The target was a thioredoxin-like fold domain-containing protein from Amphibacillus.

Target sequence: MIAVIQSNKSSKVNMEPVEEQSLIYHGDPEADNEMLFLFDYACYWCALWMNDIYPTIESKYIDPGEVKFRTQAMVYVNDASLRLADLDQNIKKYAEDQYHQIFQEIIADSQNEDLEWGSDQYISDLLNNYQLDQDLILSEPDFYSIKLSRAYTSALGVEVVPTLYINGVKVEDPFNLDEIEALIK

Starting binder sequence: PMTLEELRSRLRKLQSEYRAKRAAAAPDDRSELLREHFLAVTAVFAQFARENDLDYSAEEQDKEYYKILMQ

Predicted structure:
Amino acid sequence: MIAVIQSNKSSKVNMEPVEEQSLIYHGDPEADNEMLFLFDYACYWCALWMNDIYPTIESKYIDPGEVKFRTQAMVYVNDASLRLADLDQNIKKYAEDQYHQIFQEIIADSQNEDLEWGSDQYISDLLNNYQLDQDLILSEPDFYSIKLSRAYTSALGVEVVPTLYINGVKVEDPFNLDEIEALIK
Amino acid sequence: PMTLEELRSRLRKLQSEYRAKRAAAAPDDRSELLREHFLAVTAVFAQFARENDLDYSAEEQDKEYYKILMQ
Repeated sequence: MIAVIQSNKSSKVNMEPVEEQSLIYHGDPEADNEMLFLFDYACYWCALWMNDIYPTIESKYIDPGEVKFRTQAMVYVNDASLRLADLDQNIKKYAEDQYHQIFQEIIADSQNEDLEWGSDQYISDLLNNYQLDQDLILSEPDFYSIKLSRAYTSALGVEVVPTLYINGVKVEDPFNLDEIEALIK
Repeated sequence: PMTLEELRSRLRKLQSEYRAKRAAAAPDDRSELLREHFLAVTAVFAQFARENDLDYSAEEQDKEYYKILMQ
């Protein structure tokens, strides 16, 4: 099902999933650098990375068109991981233009103790705020998020989140901004 | 050897110290503070694992840290 073809190339990880879908980037799709952020919505360190590492990457590299950024939600931590990875996949499929903003809000909200984060009501309110068709977005789960998570785990040998790849090169310490910047050409 | 209660106490203290430092920091300094916090937490888990002859995965560390901080 899954093959890592030319995994030694720095440009991308190309998964051949059970379903066909296009890669979704934030930033200029023609940017010379590709960054892949493997995360889990229930992962504490992933949320902190998005809070305090990502803004520098966005302002310095993504906004100017030097880096295109994409994400893969993994299913590693708990039941919320699965539910939100399924939601993530459906938003990518049916609401691509709003995906990045929604992704950022969900992962940031995981640290907000005032929210019933990950509940049915939270998700309903979130989708209403973005004016999304809940019947479409919350259609019966197809369970492909678990398959995608397992495929990326197998193809890349990922055992921990957050994991960051830049041009096919795994970042040894995703919290070391100097290392990240050194890998951007 | 460090007990689970001692681990939790040290992790809560590290979290409290990190939150205070982050709140006082300029935005440009927050990435370095986060890295320092990550390394400090990792070191505490490594000490706990070593003293108790355990093999903790990063995933298991994250789950335990979340439970301690979000309870």

All structures and binding effects reported here, however plausible, were computed rather than measured.

## Trial 1

Arg35→Ser, Tyr65→Phe and Met70→Arg together gave a predicted improvement on the starting binder. Met70 in helix 3 had made no stable contact, whereas arginine hydrogen-bonded to the target backbone at Ser110, Asn112 and Leu115 and lay against Trp117. Phe65 stayed on the target's Tyr44 but left Trp45, and Ser35 in helix 2 gave up a salt bridge to Asp173. The new hydrogen bonds plausibly outweighed these losses, although no substitution was tested alone. This variant became the running best.

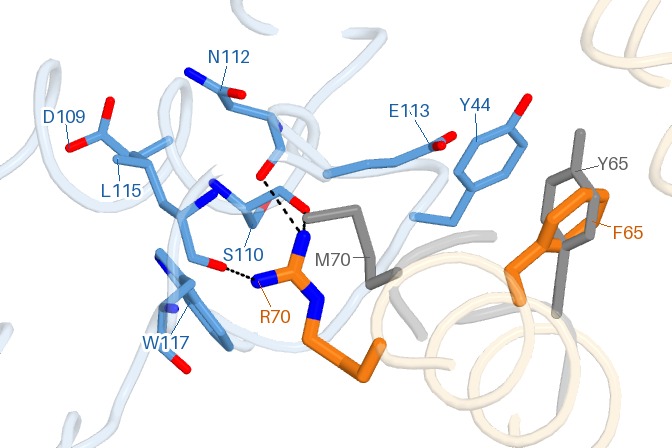
Met70→Arg and Tyr65→Phe near target Tyr44, Ser110, Asn112, Leu115 and Trp117, with old side chains gray (laid onto the new pose), new ones orange and target residues blue. Only one of the repeated predictions is pictured each time, with dashes for its possible hydrogen bonds; the description keeps to bonds found in a majority of the models.

## Trial 2

For Arg22→Asn, Ser35→Leu and His37→Ile, the predicted call was much worse than the running best. The variant could not be placed reliably on the target. Arg22 in helix 1 had formed a salt bridge with the target's Asp52, and His37 in helix 2 a hydrogen bond with Tyr44. Neutral asparagine and nonpolar isoleucine cannot make these respective bonds, which may explain the decline.

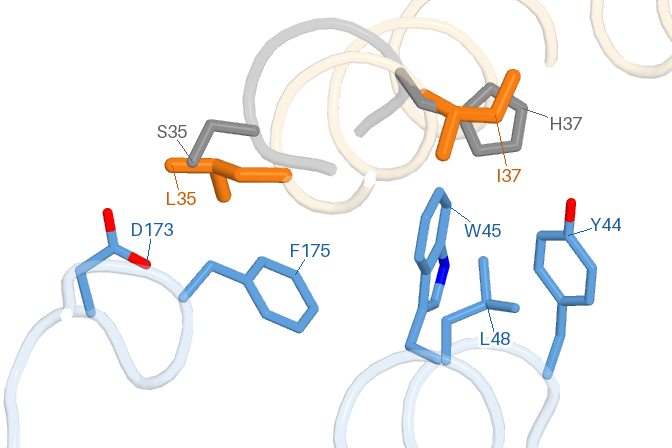
His37→Ile and Ser35→Leu, laid onto the earlier pose, near target Tyr44, Trp45 and Phe175.

## Trial 3

With Arg30→Lys, predicted affinity showed no real departure from the running best. Both long, basic side chains rested against the target's Asp52 from helix 2, so arginine's guanidinium group appeared dispensable here. Arg30 was retained.

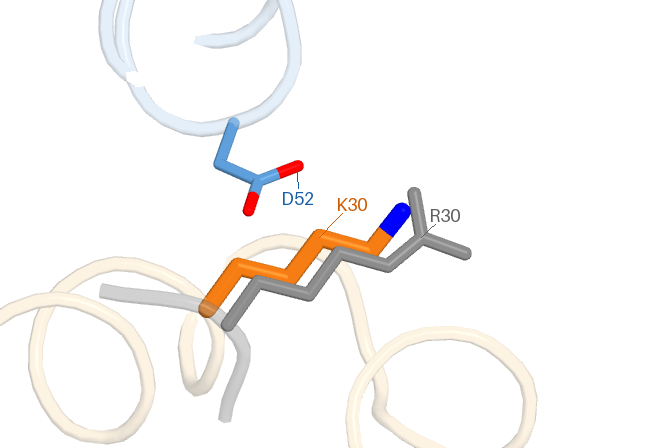
Arg30→Lys beside target Asp52.

## Trial 4

In the Gln15→Tyr, Arg30→Gln and Tyr66→Glu variant, predicted recognition of the target was far poorer. Tyr66 in helix 3 had nestled against the target's Ala42, Ala80 and Trp117. Glutamate lay instead against Cys43, Tyr44 and Val77, and the binder's Arg70 lost its hydrogen bonds to Asn112 and Leu115. Tyr15 met Tyr44 and Gln30 stayed on Asp52, so removing the ring from a largely nonpolar patch was the likeliest cause, though an unproven one.

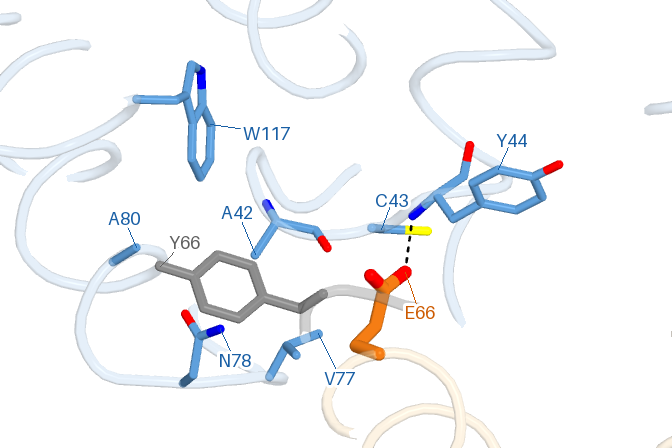
Tyr66→Glu among target Ala42, Tyr44, Val77, Ala80 and Trp117.

## Trial 5

Leu34→Ala produced a large predicted regression from the running best. From helix 2, leucine had reached the target's Trp45, Leu48, Asp52, Ile53 and Phe175, while alanine reached only Asp52 and Phe175. A methyl group was probably too small to fill this mostly hydrophobic pocket.

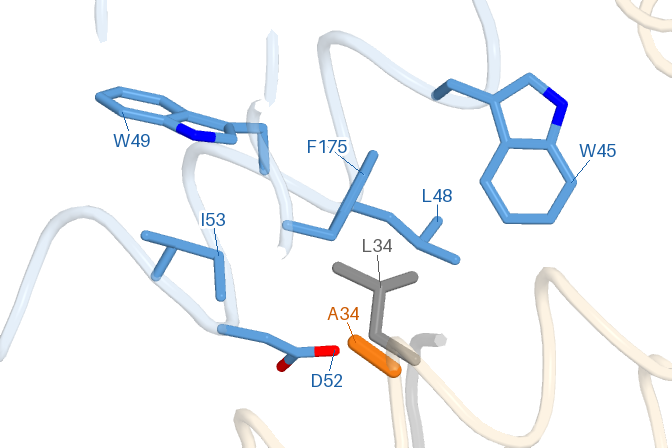
Leu34→Ala among target Trp45, Leu48, Asp52, Ile53 and Phe175.

## Trial 6

For Ala26→Ser, Lys63→Arg and Arg70→Lys, the computed call was essentially no difference. Loop position 26 made no lasting contact either way. Arg63 in helix 3 added a hydrogen bond to the backbone of the target's Val77, while Lys70 traded arginine's backbone partners for that of Trp117. The substitutions may have been individually neutral or may have offset each other. None was carried forward.

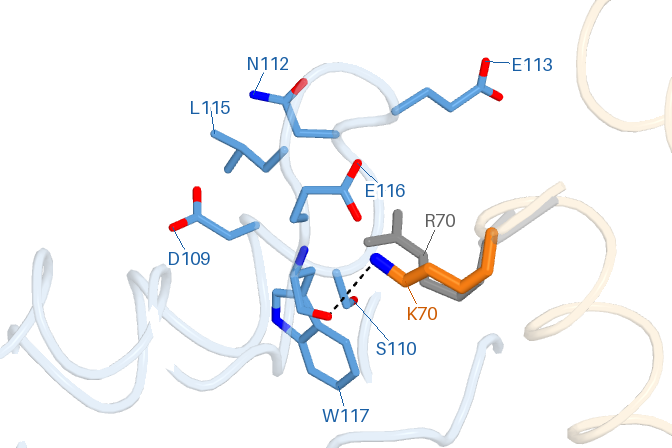
Arg70→Lys beside target Ser110, Asn112, Leu115 and Trp117.

## Trial 7

With Arg22→Lys, Ser35→Pro and Tyr66→His, predicted affinity declined steeply from the running best. Lys22 kept the salt bridge to the target's Asp52 but lost the hydrogen bond to the Asn51 backbone. The smaller, more polar His66 only grazed Ala42 and Asn78, leaving Ala80 and Trp117. Proline may also have strained helix 2, whose Arg30 and His37 both lost packing. Any of these could have contributed.

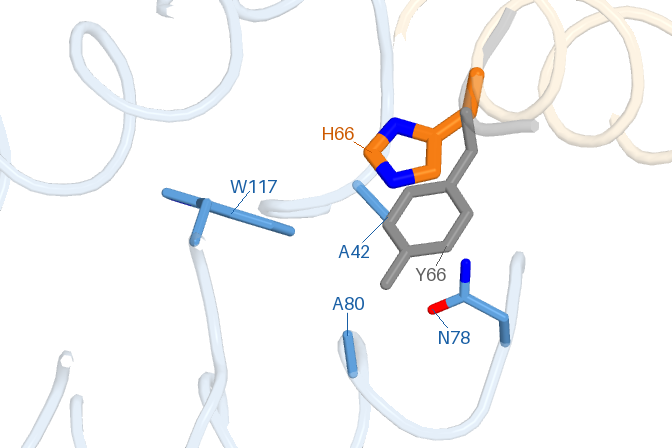
Tyr66→His near target Ala42, Asn78, Ala80 and Trp117.

## Trial 8

In the Arg19→Ile, Leu34→Met and Arg70→Tyr variant, modelled recognition was much poorer. No dependable binding arrangement emerged. Arg19 in helix 1 had paired with the target's Glu113 and hydrogen-bonded to the Gln111 backbone, while Arg70 had engaged the neighbouring backbone. Removing both cations from this acidic region was plausibly costly, but the effect of Met34 could not be separated.

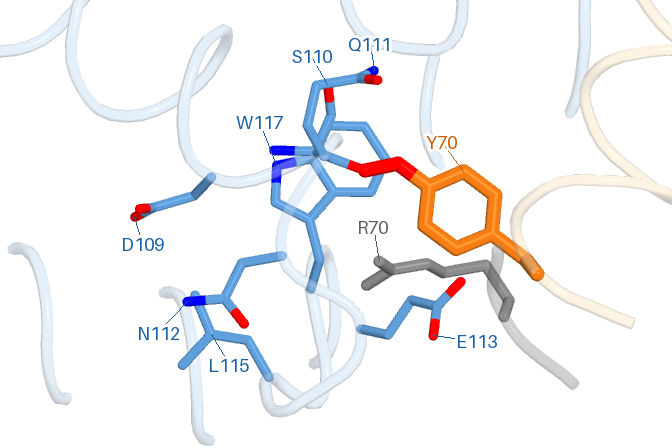
Arg70→Tyr near target Ser110, Asn112, Glu113, Leu115 and Trp117.

## Trial 9

Leu34→Pro gave a large computed regression from the running best. Of leucine's target partners, proline kept only Phe175, and the binder's Arg19 lost its salt bridge to Glu113. As with alanine, the pocket was probably underfilled, and proline's missing amide hydrogen may also have disturbed the helix.

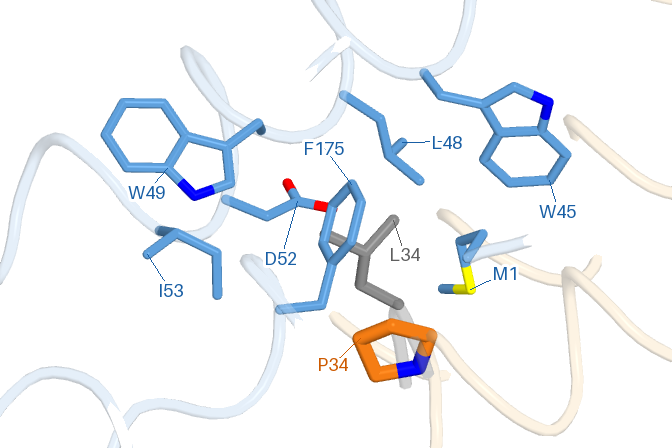
Leu34→Pro among target Trp45, Leu48, Ile53 and Phe175.

## Trial 10

For Phe38→Leu, Leu69→Ala and Arg70→His, the predicted call was far worse. The complex was too uncertain for new contacts to be assigned. Phe38 in helix 2 had lain against the target's Trp45 and Phe175, and Leu69 in helix 3 against Glu113. All three replacements were smaller, so lost packing and reduced reach at position 70 were both possible causes.

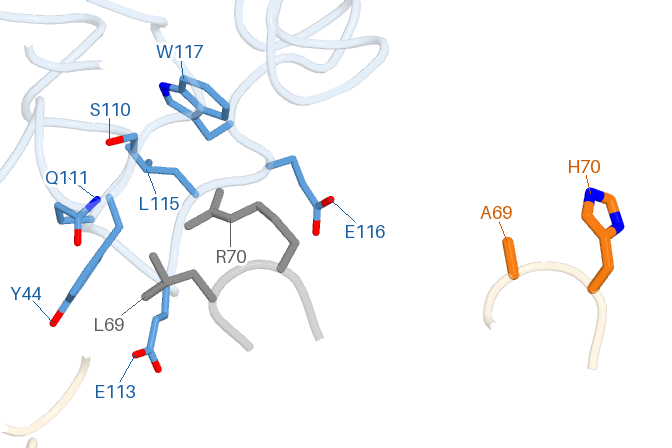
Arg70→His and Leu69→Ala, laid onto the earlier pose, near target Tyr44, Glu113 and Trp117.

## Trial 11

With Phe65→Asn, predicted affinity declined from the running best. Both side chains touched the target's Tyr44, but a small polar amide presumably covered the tyrosine ring less effectively than a phenyl group.

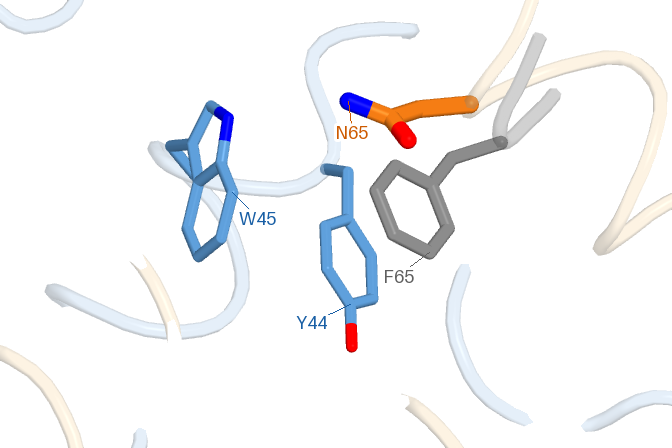
Phe65→Asn beside target Tyr44 and Trp45.

## Trial 12

In the Asp62→Phe variant, predicted recognition was far poorer. Aspartate in helix 3 had touched the target's Cys43 and Val77 and hydrogen-bonded to the Tyr44 backbone. Phenylalanine lost that bond but additionally reached Tyr76, Val160 and Val161. Meanwhile, the binder's Lys63 left Val77, Tyr66 left Trp117, and Arg70 lost its bond to Asn112. The bulky ring appeared to gain its contacts by displacing the rest of the helix.

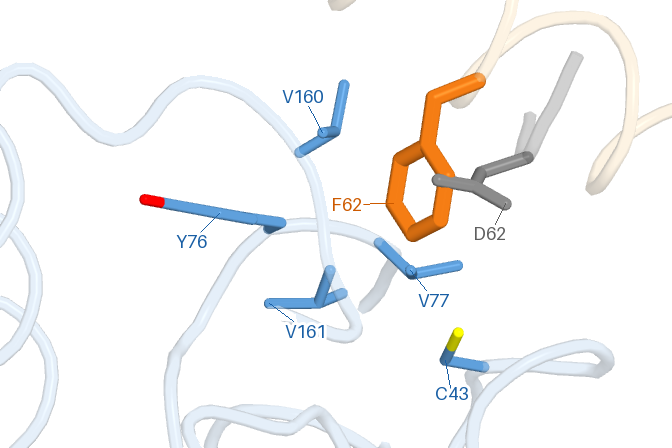
Asp62→Phe, with the old binder laid onto the new pose, among target Cys43, Tyr76, Val77, Val160 and Val161.

## Trial 13

Gln15→Leu, Tyr18→Phe and Phe65→Asp together caused a large predicted regression. No trustworthy placement on the target was found. Gln15 had been peripheral, but Tyr18 in helix 1 had hydrogen-bonded to the target's Asp52 through a hydroxyl that phenylalanine lacks. Asp65 also replaced the ring facing Tyr44 with a charge. Either change could have been responsible.

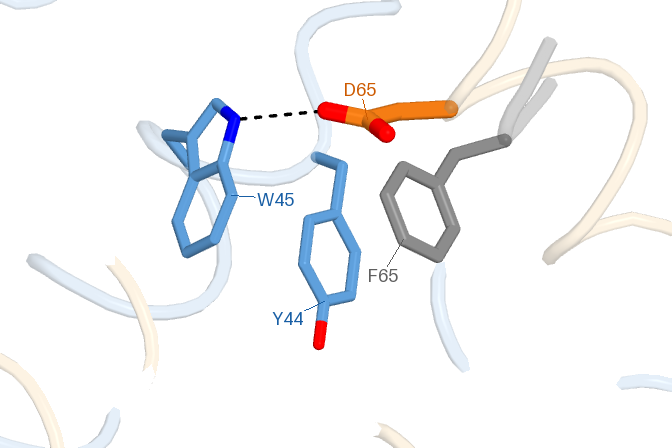
Phe65→Asp near target Tyr44 and Trp45.

## Trial 14

For Phe65→Trp, the computed call was better. The target partner remained Tyr44, which the broader indole ring probably covered more fully, consistent with the decline seen for asparagine. This variant became the running best.

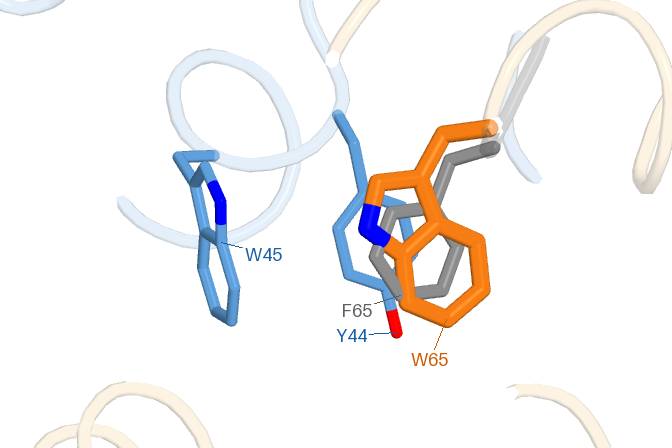
Phe65→Trp beside target Tyr44 and Trp45.

## Trial 15

With Arg30→His, Ser35→Ala and Leu69→Ile, predicted affinity fell far below the running best. His30 made no persistent contact, and Ala35 lost a hydrogen bond that serine had by then formed with the backbone of the target's Phe175. The β-branched Ile69 moved from Tyr44 and Glu113 to Gln111. The binder's Leu34 also left Trp45 and Arg19 lost its salt bridge, suggesting a wider shift that could not be traced to one substitution.

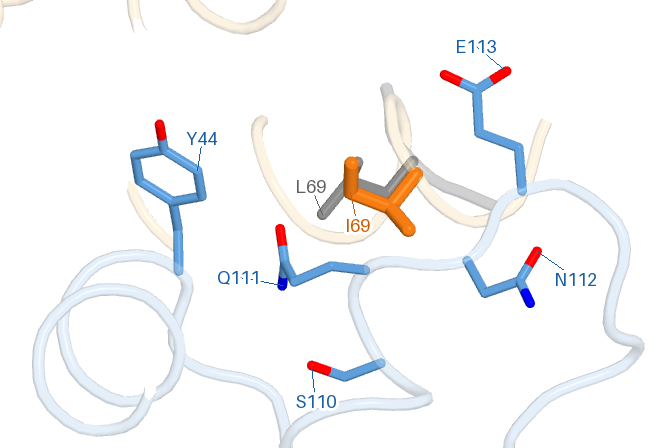
Leu69→Ile near target Tyr44, Gln111 and Glu113.

## Trial 16

In the Arg30→His, Asp62→Leu and Lys63→Arg variant, predicted recognition was better. His30 this time rested on the target's Asp52, so it was unlikely to have been solely responsible for the preceding decline. Leu62 kept aspartate's contacts with Cys43 and Val77, plausibly suiting these nonpolar neighbours without phenylalanine's bulk. Arg63 again hydrogen-bonded to the Val77 backbone, while the binder's Ala58 left Val160. Individual contributions remained unresolved, and all three substitutions were carried forward.

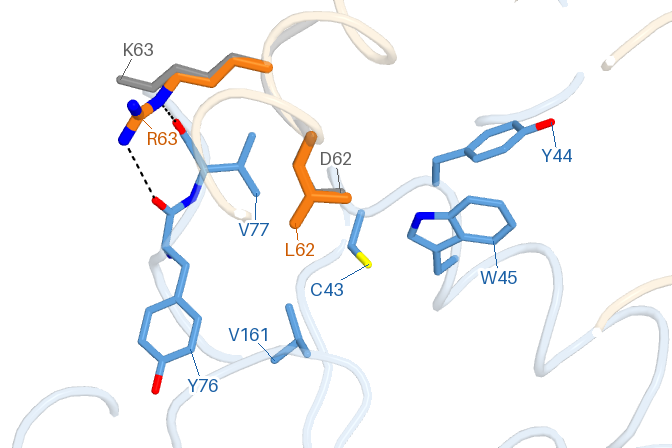
Asp62→Leu and Lys63→Arg near target Cys43, Tyr44 and Val77.

## Final design and target preferences

The best design overall came from trial 16 and carried Arg30→His, Arg35→Ser, Asp62→Leu, Lys63→Arg, Tyr65→Trp and Met70→Arg. It was predicted to bind far better than the starting binder, with a confidently modelled interface.

Final binder sequence: PMTLEELRSRLRKLQSEYRAKRAAAAPDDHSELLSEHFLAVTAVFAQFARENDLDYSAEEQLREWYKILRQ

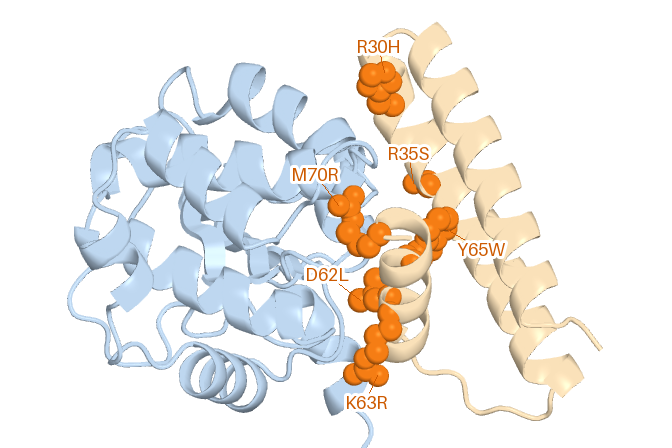
The final complex, with the target pale blue, the binder pale orange and side chains that differ from the start as orange spheres.

The predictions favored a hydrophobic center on the target's Tyr44, Trp45 and Phe175. Single substitutions supported leucine at binder position 34, filling the pocket beside Trp45, and a large aromatic residue at 65, preferably tryptophan, against Tyr44. Evidence from combined substitutions was less direct, but favored Phe38 on Trp45 and Phe175, Tyr66 against Ala80 and Trp117, and leucine at 62 and 69.

Around this center, the favored designs bonded binder Tyr18 and Arg22 to target Asp52, Arg19 to Glu113, and His37 to Tyr44. Long basic side chains at 63 and 70 reached the target backbone at Val77 and around Ser110 to Trp117, while position 30 tolerated some variation. The predictions argued against alanine or proline at 34, small polar residues at 65 and phenylalanine at 62 and, less conclusively, against removing Tyr66 or the peripheral arginines.